An isoleucine on a strand of the target, primosomal replication protein N from Motilimonas, offers a binder both a hydrophobic side chain and a backbone free to hydrogen-bond. This strand and a neighbouring helical stretch form the site addressed by a 126-residue nanobody.

Target sequence: MTENCLLLTGELINAPKLSKSPAGVVHCKFKLKHESRQTEAKYTRQCFCIMPVVVTGDIASQITEQIDKGSNIKVSGFLTSHKTQSGHGELVLHAQYIEKLF

Starting nanobody: QVQLVESGGGLVQAGGSLRLSCAVSGRTISPAAMGWFRQAPGKEREFVATIRWGGSSTLYADSVKGRFTISRDTAKNMVFLQMNSLKIEDTALYYCAVEVGFRASLTRSPEDYDYWGQGTQVTVSS

A model of the two together, with the target as the first chain:
């Protein structure tokens, strides 16, 4: 058993973009901006990150109709690296759960 | 606030059919999926069927596959369960449930459903 789970809330900084793989699998991609204050060793740490998110399969179409740039969402899923044009990995959150927040 | 109201339960002879309905009302939401669960006296709540709201994907418990059909009407915010070839062991309180978050796979787990109805009783006699 191996754990790989990230839970993150944030705001979409771009409109979700649908695409299809050559095998016909639907994908939806967007970037999620997270800002928060966290406690780290009794100090307040201001946290900021922009996480690439991919949604794969049947739910990708539903998500594009429900969220847009500026939507706040909660996402959980697994992280994996995707090879960039430079050949280096970029971490991407593969969404398994998405919930729209106000 | 979301309310779910089941209807269509009743007493039926083994081999018979019933159609359950569930209406979603209250605060406007777009469900991600809707499902049916059942609970017989002295037993834990058991998954029956679920359907993805924005598509046609379905999932059935093995015990009802081929006999039960789940369907939905997105315009009316309703989900249905057509139950054919009913057996005595299908006797239970049937619950409708809503999943509001979008999951990659349909789920059998009651813990993943956010809102529940009061249930409608189905009683199958010999």
């Amino acid at each position: 058993m191996t754990e790989n789970c990230l839970l993150l809330t944030g705001e979409l900084i771009n409109a979700p973009k649908l695409s299809k793989s050559p095998a016909g699998v639907v994908h939806c991609k967007f970037k999620l901006k997270h800002e928060s204050r966290q406690t780290e060793a009794k100090y307040t740490r201001q946290c900021f990150c922009i996480m690439p998110v991919v949604v794969t399969g049947d739910i990708a179409s539903q998500i594009t109709e429900q969220i847009d740039k500026g939507s706040n969402i909660k996402v959980s899923g697994f992280l994996t690296s995707h090879k960039t044009q430079s050949g280096h990995g970029e971490l991407v959150l593969h969404a398994q759960y998405i919930e729209k927040l106000f | 606030q979301v309310q779910l109201v089941e209807s269509g339960g009743g007493l039926v002879q083994a081999g018979g059919s019933l159609r359950l309905s569930c209406a979603v009302s209250g605060r406007t939401i777009s469900p991600a999926a809707m499902g049916w669960f059942r609970q017989a006296p002295g037993k834990e709540r058991e998954f029956v069927a679920t359907i993805r709201w924005g598509g046609s994907s379905t999932l059935y418990a093995d015990s009802v596959k081929g006999r039960f059909t789940i369907s939905r009407d997105t315009a009316k915010n309703m989900v249905f369960l057509q139950m054919n070839s009913l057996k005595i062991e299908d006797t239970a309180l049937y619950y409708c449930a809503v999943e509001v978050g979008f999951r990659a796979s349909l789920t059998r787990s009651p813990e993943d459903y956010d809102y529940w109805g009061q249930g409608t009783q189905v009683t199958v006699s010999s």

All structures and binding effects described here come from computational prediction, not laboratory measurement. Numbering is sequential along each chain rather than by an antibody scheme, and residues belong to the nanobody unless marked as the target's.

At the start, Phe102 and Ala104 in CDR3 form backbone-to-backbone hydrogen bonds with target Ile98 and Gln96, respectively, while Arg103 rests against target Tyr97. In CDR2, Arg52 lies against target Asp58 and Ile59, and Ser57 hydrogen-bonds to that aspartate. Each mutant is built from and compared with the incumbent, the best design so far.

## Mutant 1

Ser30→Val ties with the incumbent in predicted binding. In CDR1, the serine hydrogen-bonds to target Gln66, whereas valine, lacking a hydroxyl, simply leans against it. The two contacts appear to be of similar value, and serine stays.

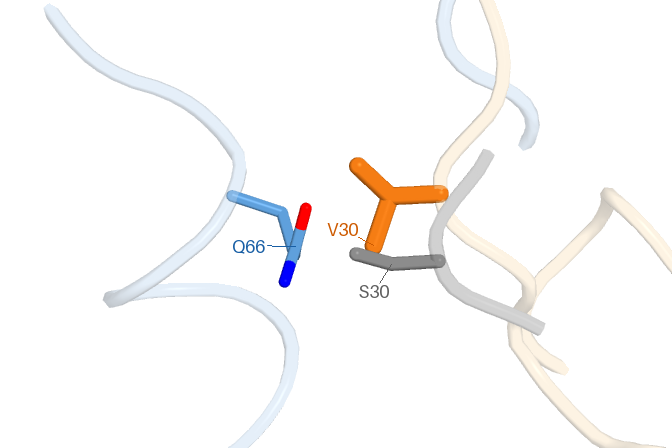
Ser30→Val, with the old side chain in gray, the new one in orange and target Gln66 in blue. The close-ups each come from a single predicted structure, whose polar contacts are dashed; a bond that most other predictions lack is treated as absent in the text.

## Mutant 2

Arg103→Glu, assessed against the target, shows a large loss in predicted affinity. Arginine lies against target Tyr97, but with glutamate the nanobody cannot be placed reliably. Arginine's long chain and flat, positive tip suit an aromatic neighbour, and losing that pairing may be the cause. Arg103 is retained.

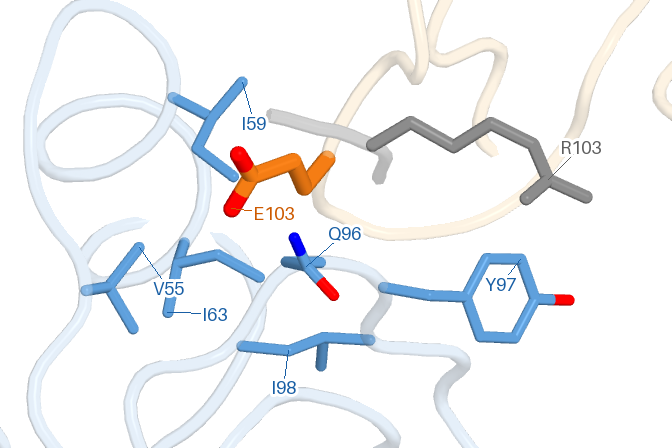
Arg103→Glu laid onto the incumbent's pose, with target residues including Gln96, Tyr97 and Ile98.

## Mutant 3

The finding for Phe102→Tyr is that predicted binding improves greatly. Phenylalanine sits between helix and strand, against target Gln62, Ile63, Gln66 and Ile98. Tyrosine keeps these contacts and the backbone bond, reaches target Ile59 and hydrogen-bonds to target Gln66. Arg52 also gains a hydrogen bond to target Gln62. A ring with a polar tip seems well matched to this mixture of isoleucines and glutamines. The mutant becomes the incumbent.

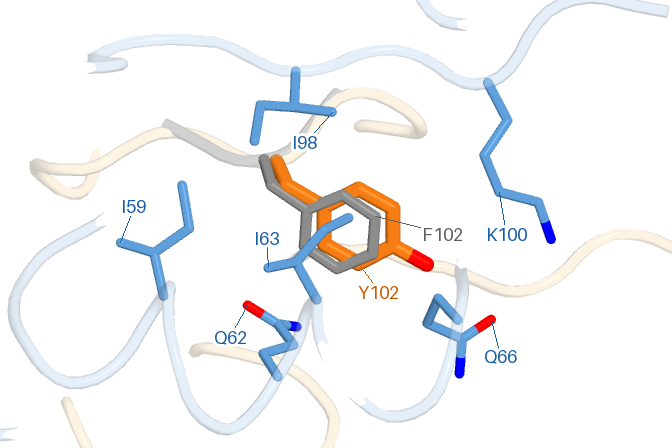
Phe102→Tyr among target Ile59, Gln62, Ile63, Gln66, Ile98 and Lys100.

## Mutant 4

Between Arg52→Tyr + Tyr102→Ile + Arg103→Tyr and the incumbent, the incumbent has a large advantage in modelled binding. The original residues together span the target's helix and strand, and without them no dependable pose emerges. The loss cannot be assigned to one substitution, and none is kept.

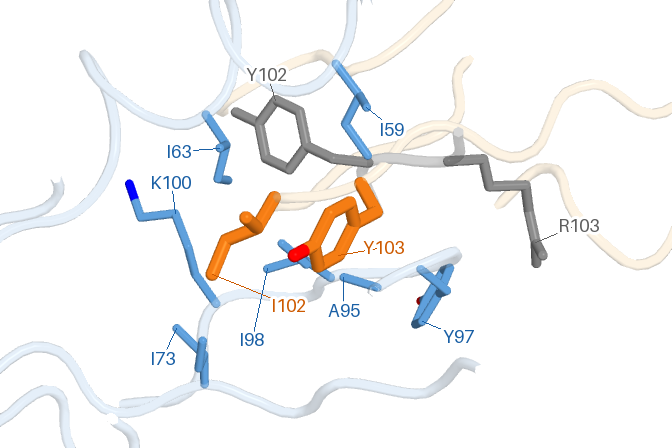
Tyr102→Ile + Arg103→Tyr laid onto the incumbent's pose, near target Ile59, Ile63, Tyr97 and Ile98.

## Mutant 5

Ser57→Asn + Gly101→Lys + Tyr102→His gives a loss in computed affinity. The nanobody adopts a different pose, and position 57 loses its hydrogen bond to target Asp58. Gly101 grazes target Tyr97, Ile98 and Glu99, whereas Lys101 meets target Cys5. His102 touches target Gln96 in place of tyrosine's many partners. The new arrangement seems a poorer fit, and the incumbent stands.

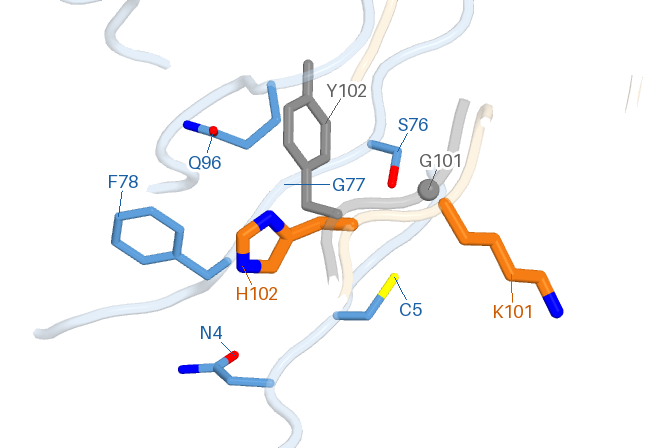
Tyr102→His + Gly101→Lys, with the old binder laid onto the new pose, near target Cys5, Phe78 and Gln96.

## Mutant 6

With Gly101→Asn, predicted binding holds steady. Where glycine only brushes the strand, asparagine rests against target Tyr97 and Glu99 and hydrogen-bonds to the tyrosine. Meanwhile, Arg52 trades its hydrogen bond to target Gln62 for a salt bridge with target Asp58. The added contacts bring no clear net benefit, and the incumbent is unchanged.

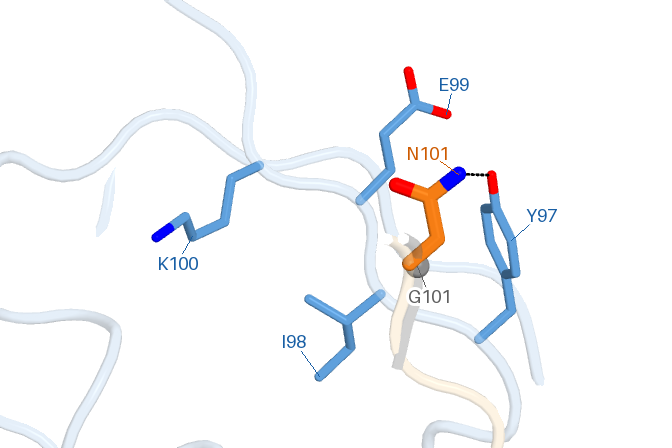
Gly101→Asn beside target Tyr97, Ile98, Glu99 and Lys100.

## Mutant 7

Ser105→Glu has the advantage over the incumbent in predicted binding. Neither residue makes a lasting contact with the target from this CDR3 position, so the contacts do not explain the gain. Glu105 is carried forward alongside Tyr102.

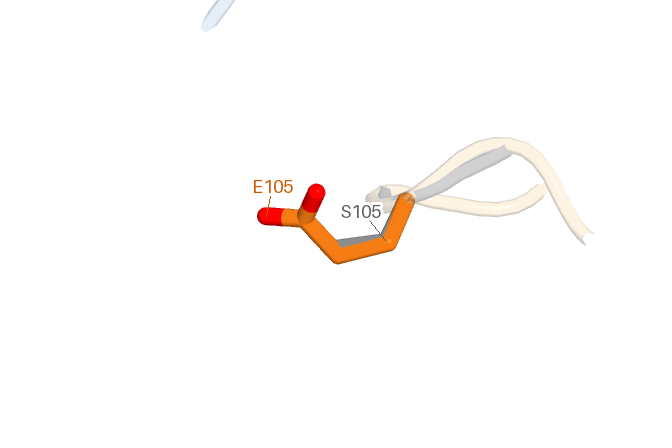
Ser105→Glu, with no target residue near enough to be drawn.

## Mutant 8

Ala104→Met shows a large loss in expected affinity. Methionine preserves both the backbone bond and the packing with target Gln96, while Arg52 leaves target Gln62 and forms a salt bridge with target Asp58. The local contacts do not account for the loss, although a long side chain may be hard to accommodate where the backbones pair. Alanine stays.

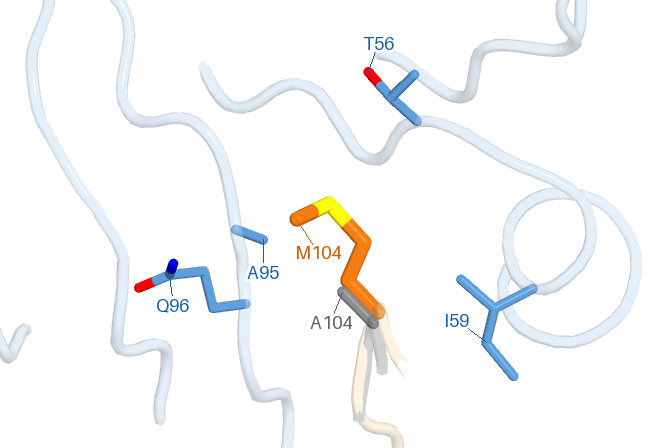
Ala104→Met near target Thr56, Ile59, Ala95 and Gln96.

## Mutant 9

The result for Gly54→Leu + Ser57→Thr + Gly101→Pro is that modelled binding deteriorates sharply. The pose changes: Gly54 skims target Gln62, but Leu54 lies against target Ile59 and Gln96. Thr57 lacks serine's bond to target Asp58, and position 101 moves from the strand around target Ile98 to graze target Cys5 and Ser76. Replacing two glycines may restrict the loops, although no substitution is tested alone. All are discarded.

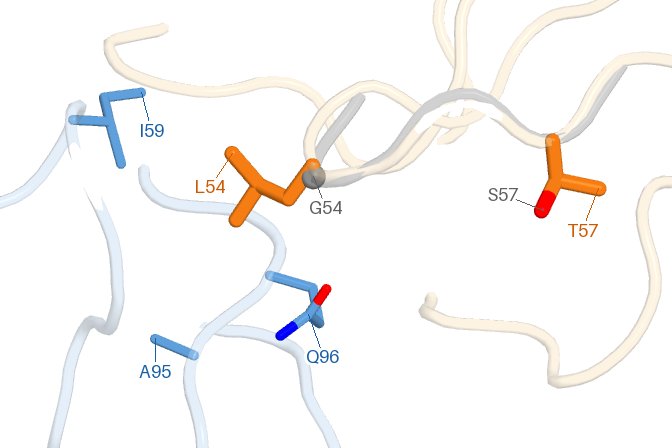
Gly54→Leu + Ser57→Thr, with the old binder laid onto the new pose, near target Ile59, Ala95 and Gln96.

## Mutant 10

Arg103→Phe leaves the incumbent far ahead in predicted binding. Arginine's contact with target Tyr97 gives way to a complex with no well-defined arrangement. Phenylalanine can in principle stack with tyrosine, but an aromatic ring apparently does not replace what arginine supplies. The substitution is dropped.

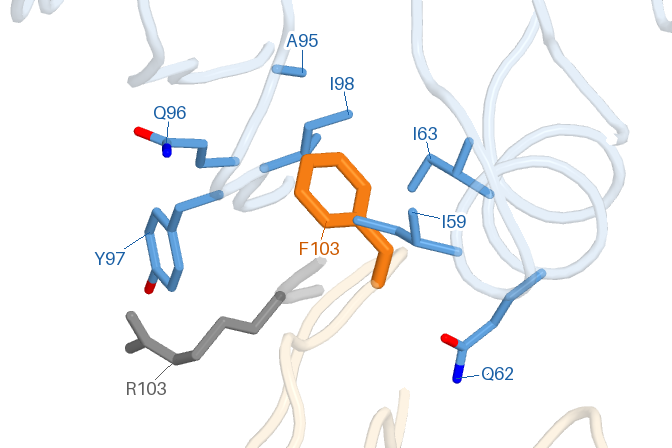
Arg103→Phe laid onto the incumbent's pose, with target residues including Ile59, Gln96, Tyr97 and Ile98.

## Mutant 11

Ala32→Val + Arg52→Lys + Arg103→Tyr gives a large loss in computed affinity. In the incumbent, the Ala32 backbone and Arg52 both hydrogen-bond to target Gln62, and Arg103 meets target Tyr97. The mutant has no reliable placement and is set aside. Losing Arg103 could be sufficient, judging from its single substitutions, so little can be inferred about the other two changes.

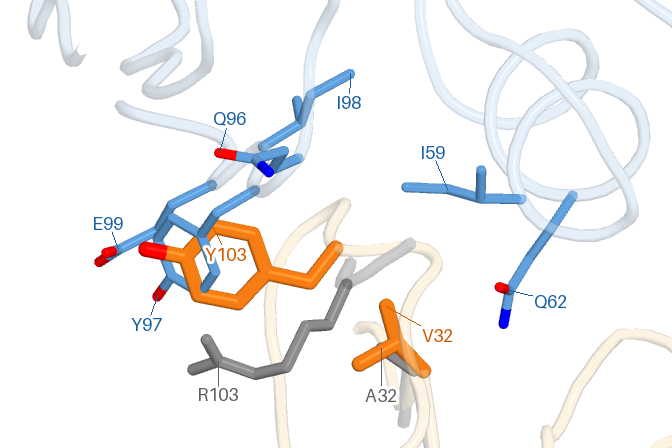
Arg103→Tyr + Ala32→Val laid onto the incumbent's pose, near target Ile59, Gln62 and Tyr97.

## Mutant 12

With Arg103→Leu, predicted binding deteriorates severely. Removing the arginine that lies against target Tyr97 again leaves the pose uncertain. Acidic, aromatic and aliphatic replacements all behave alike, which suggests a need for arginine's charge, reach or shape. The incumbent keeps Arg103.

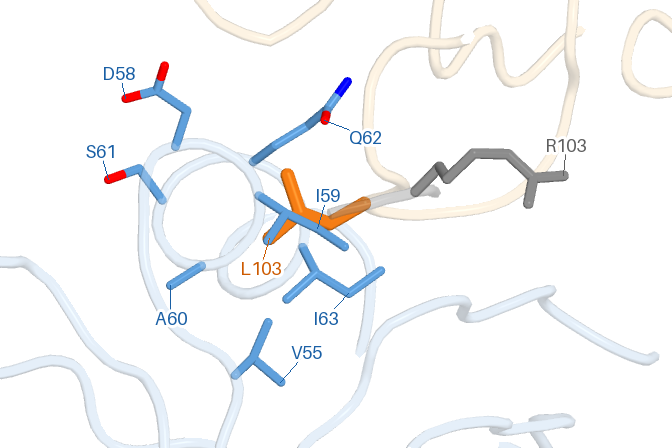
Arg103→Leu laid onto the incumbent's pose, with target residues including Asp58, Ile59, Gln62 and Ile63.

## Mutant 13

Ala32→Gly + Gly101→Asn + Ala104→Val draws level with the incumbent in modelled binding. Position 32 loses its backbone bond to target Gln62, which instead bonds to Ser30 and the Pro31 backbone. Asn101 again engages target Tyr97 and Glu99, and Val104 keeps alanine's contacts with target Gln96.

Arg52 leaves target Gln62 and forms a salt bridge with target Asp58, just as with Ala104→Met, so that shift alone is unlikely to explain the methionine result. The more compact valine seems tolerable, at least in this combination. The mutant is not adopted.

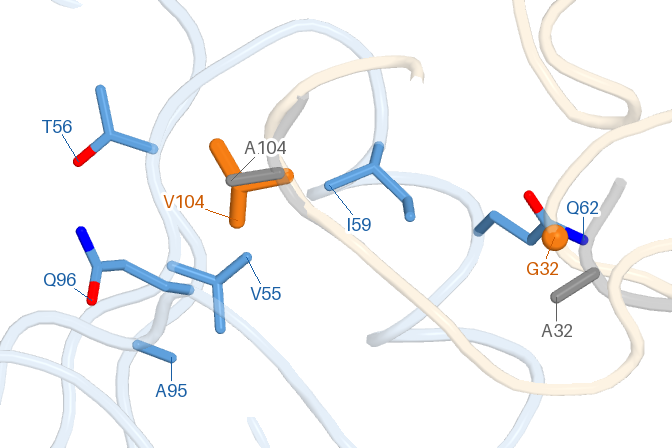
Ala104→Val + Ala32→Gly, with target residues including Ile59, Gln62, Ala95 and Gln96.

## Mutant 14

Gly101→Asn + Ser109→Arg + Asp114→Asn shows a gain in predicted affinity. Asn101 replaces glycine's glancing contact with packing against target Tyr97 and Glu99 and a hydrogen bond to the former. CDR3 positions 109 and 114 have no stable target contact before or after. In CDR2, Arg52 gains a salt bridge to target Asp58, and the Ser56 and Ser57 backbones gain hydrogen bonds to it.

The closer engagement of this aspartate may contribute, as may the nanobody's more positive charge. Asn101 alone gives a tie in an earlier background, and no single substitution can be credited. All three enter the new incumbent.

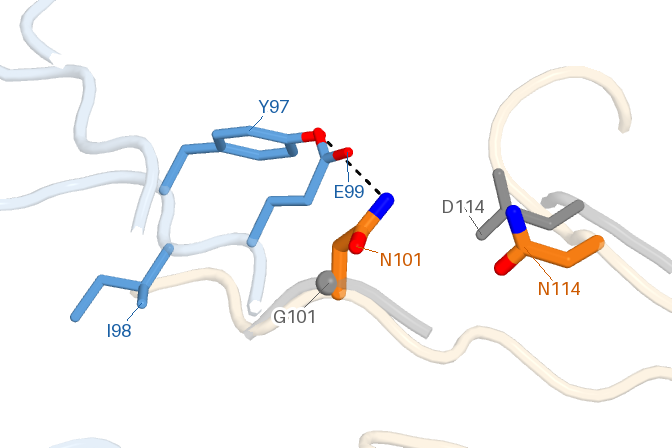
Gly101→Asn + Asp114→Asn, shown with target Tyr97, Ile98 and Glu99.

## Mutant 15

The finding for Ser56→Asp is that expected binding holds steady. Target Asp58 loses its bonds to the backbone at positions 56 and 57, along with the Arg52 salt bridge, perhaps because the two carboxylates repel. The tie suggests that these contacts are dispensable, and weakens them as an explanation for the preceding gain. Ser56 remains.

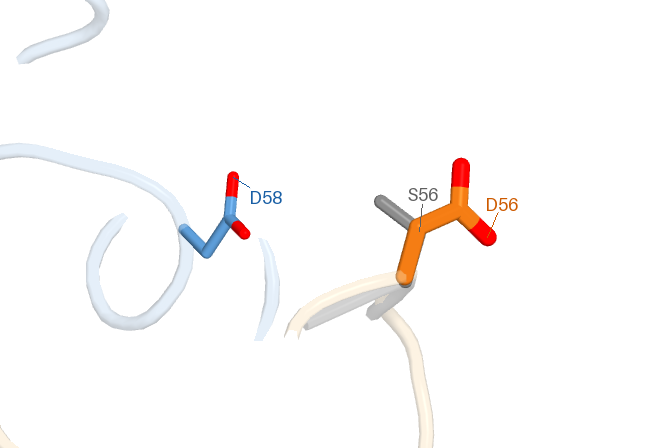
Ser56→Asp near target Asp58.

## Mutant 16

Between Asn101→Asp and the incumbent, the predicted binding advantage goes to the incumbent. Aspartate keeps the hydrogen bond to target Tyr97 and the same packing, but places a negative charge close to target Glu99. Tyr102 also loses its hydrogen bond to target Gln66. Because asparagine and aspartate are so similar in shape, repulsion is a likely cause. Asn101 is retained.

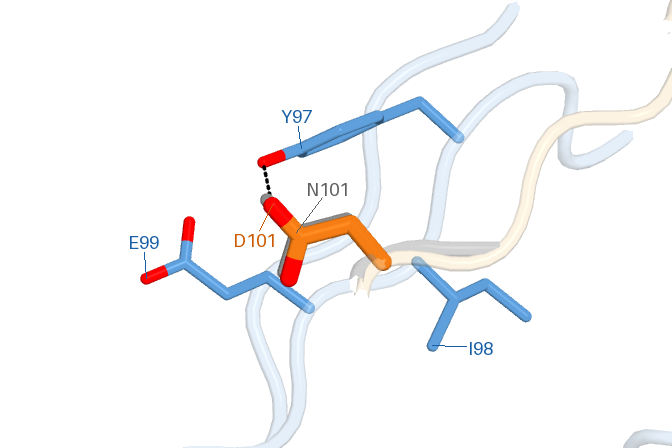
Asn101→Asp beside target Tyr97, Ile98 and Glu99.

## Mutant 17

Trp53→Thr brings no appreciable change in computed affinity. This CDR2 tryptophan hydrogen-bonds to target Gln62 through its backbone, and threonine also bonds to that glutamine. The large indole ring therefore appears unnecessary for the interface. The incumbent stands.

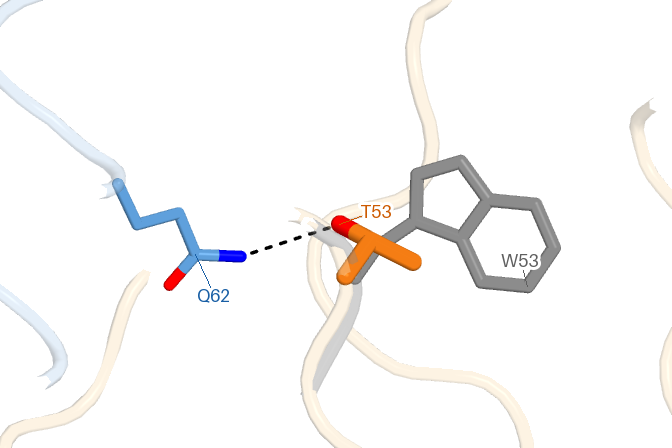
Trp53→Thr beside target Gln62.

## Final design and target preferences

The best design is mutant 14, which carries Gly101→Asn + Phe102→Tyr + Ser105→Glu + Ser109→Arg + Asp114→Asn. It is predicted to bind far better than the starting nanobody, and its interface is modelled with confidence.

Final nanobody: QVQLVESGGGLVQAGGSLRLSCAVSGRTISPAAMGWFRQAPGKEREFVATIRWGGSSTLYADSVKGRFTISRDTAKNMVFLQMNSLKIEDTALYYCAVEVNYRAELTRRPEDYNYWGQGTQVTVSS

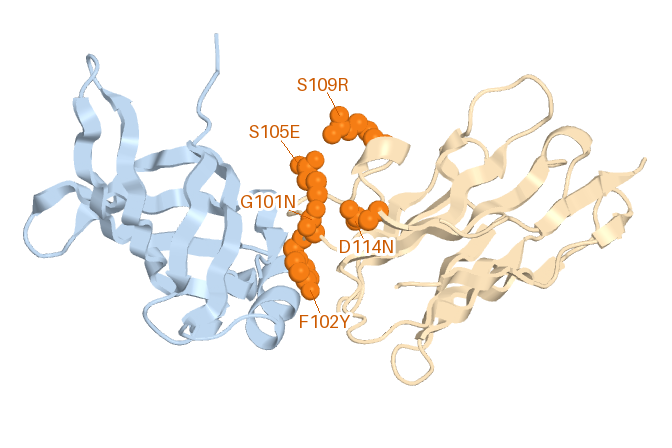
The whole final complex, with the target in pale blue, the nanobody in pale orange and side chains that differ from the start as orange spheres.

The predictions favor a CDR3 that pairs its backbone with target Gln96 and Ile98 while reaching across to the helix. Position 102 does best with tyrosine, whose ring meets the target's isoleucines and whose hydroxyl suits target Gln66. Position 103 calls for arginine against target Tyr97. Position 104 appears to need a compact side chain, either alanine or possibly valine, and position 101 accepts glycine or a neutral amide.

CDR2 supports this core through Arg52 and Ser57 around target Asp58 and Gln62, although neither is varied alone. Positions 30, 53 and 56 tolerate the replacements tried. The predictions also favor Glu105, and Arg109 with Asn114 in the company of Asn101, although positions 105, 109 and 114 form no lasting target contact.

The changes to avoid, on these predictions, are replacing Arg103, placing a long side chain such as methionine at position 104, and putting a negative charge at position 101 beside target Glu99. Every mutant that alters CDR2 and CDR3 together also shifts or loses the pose and is predicted to bind less well.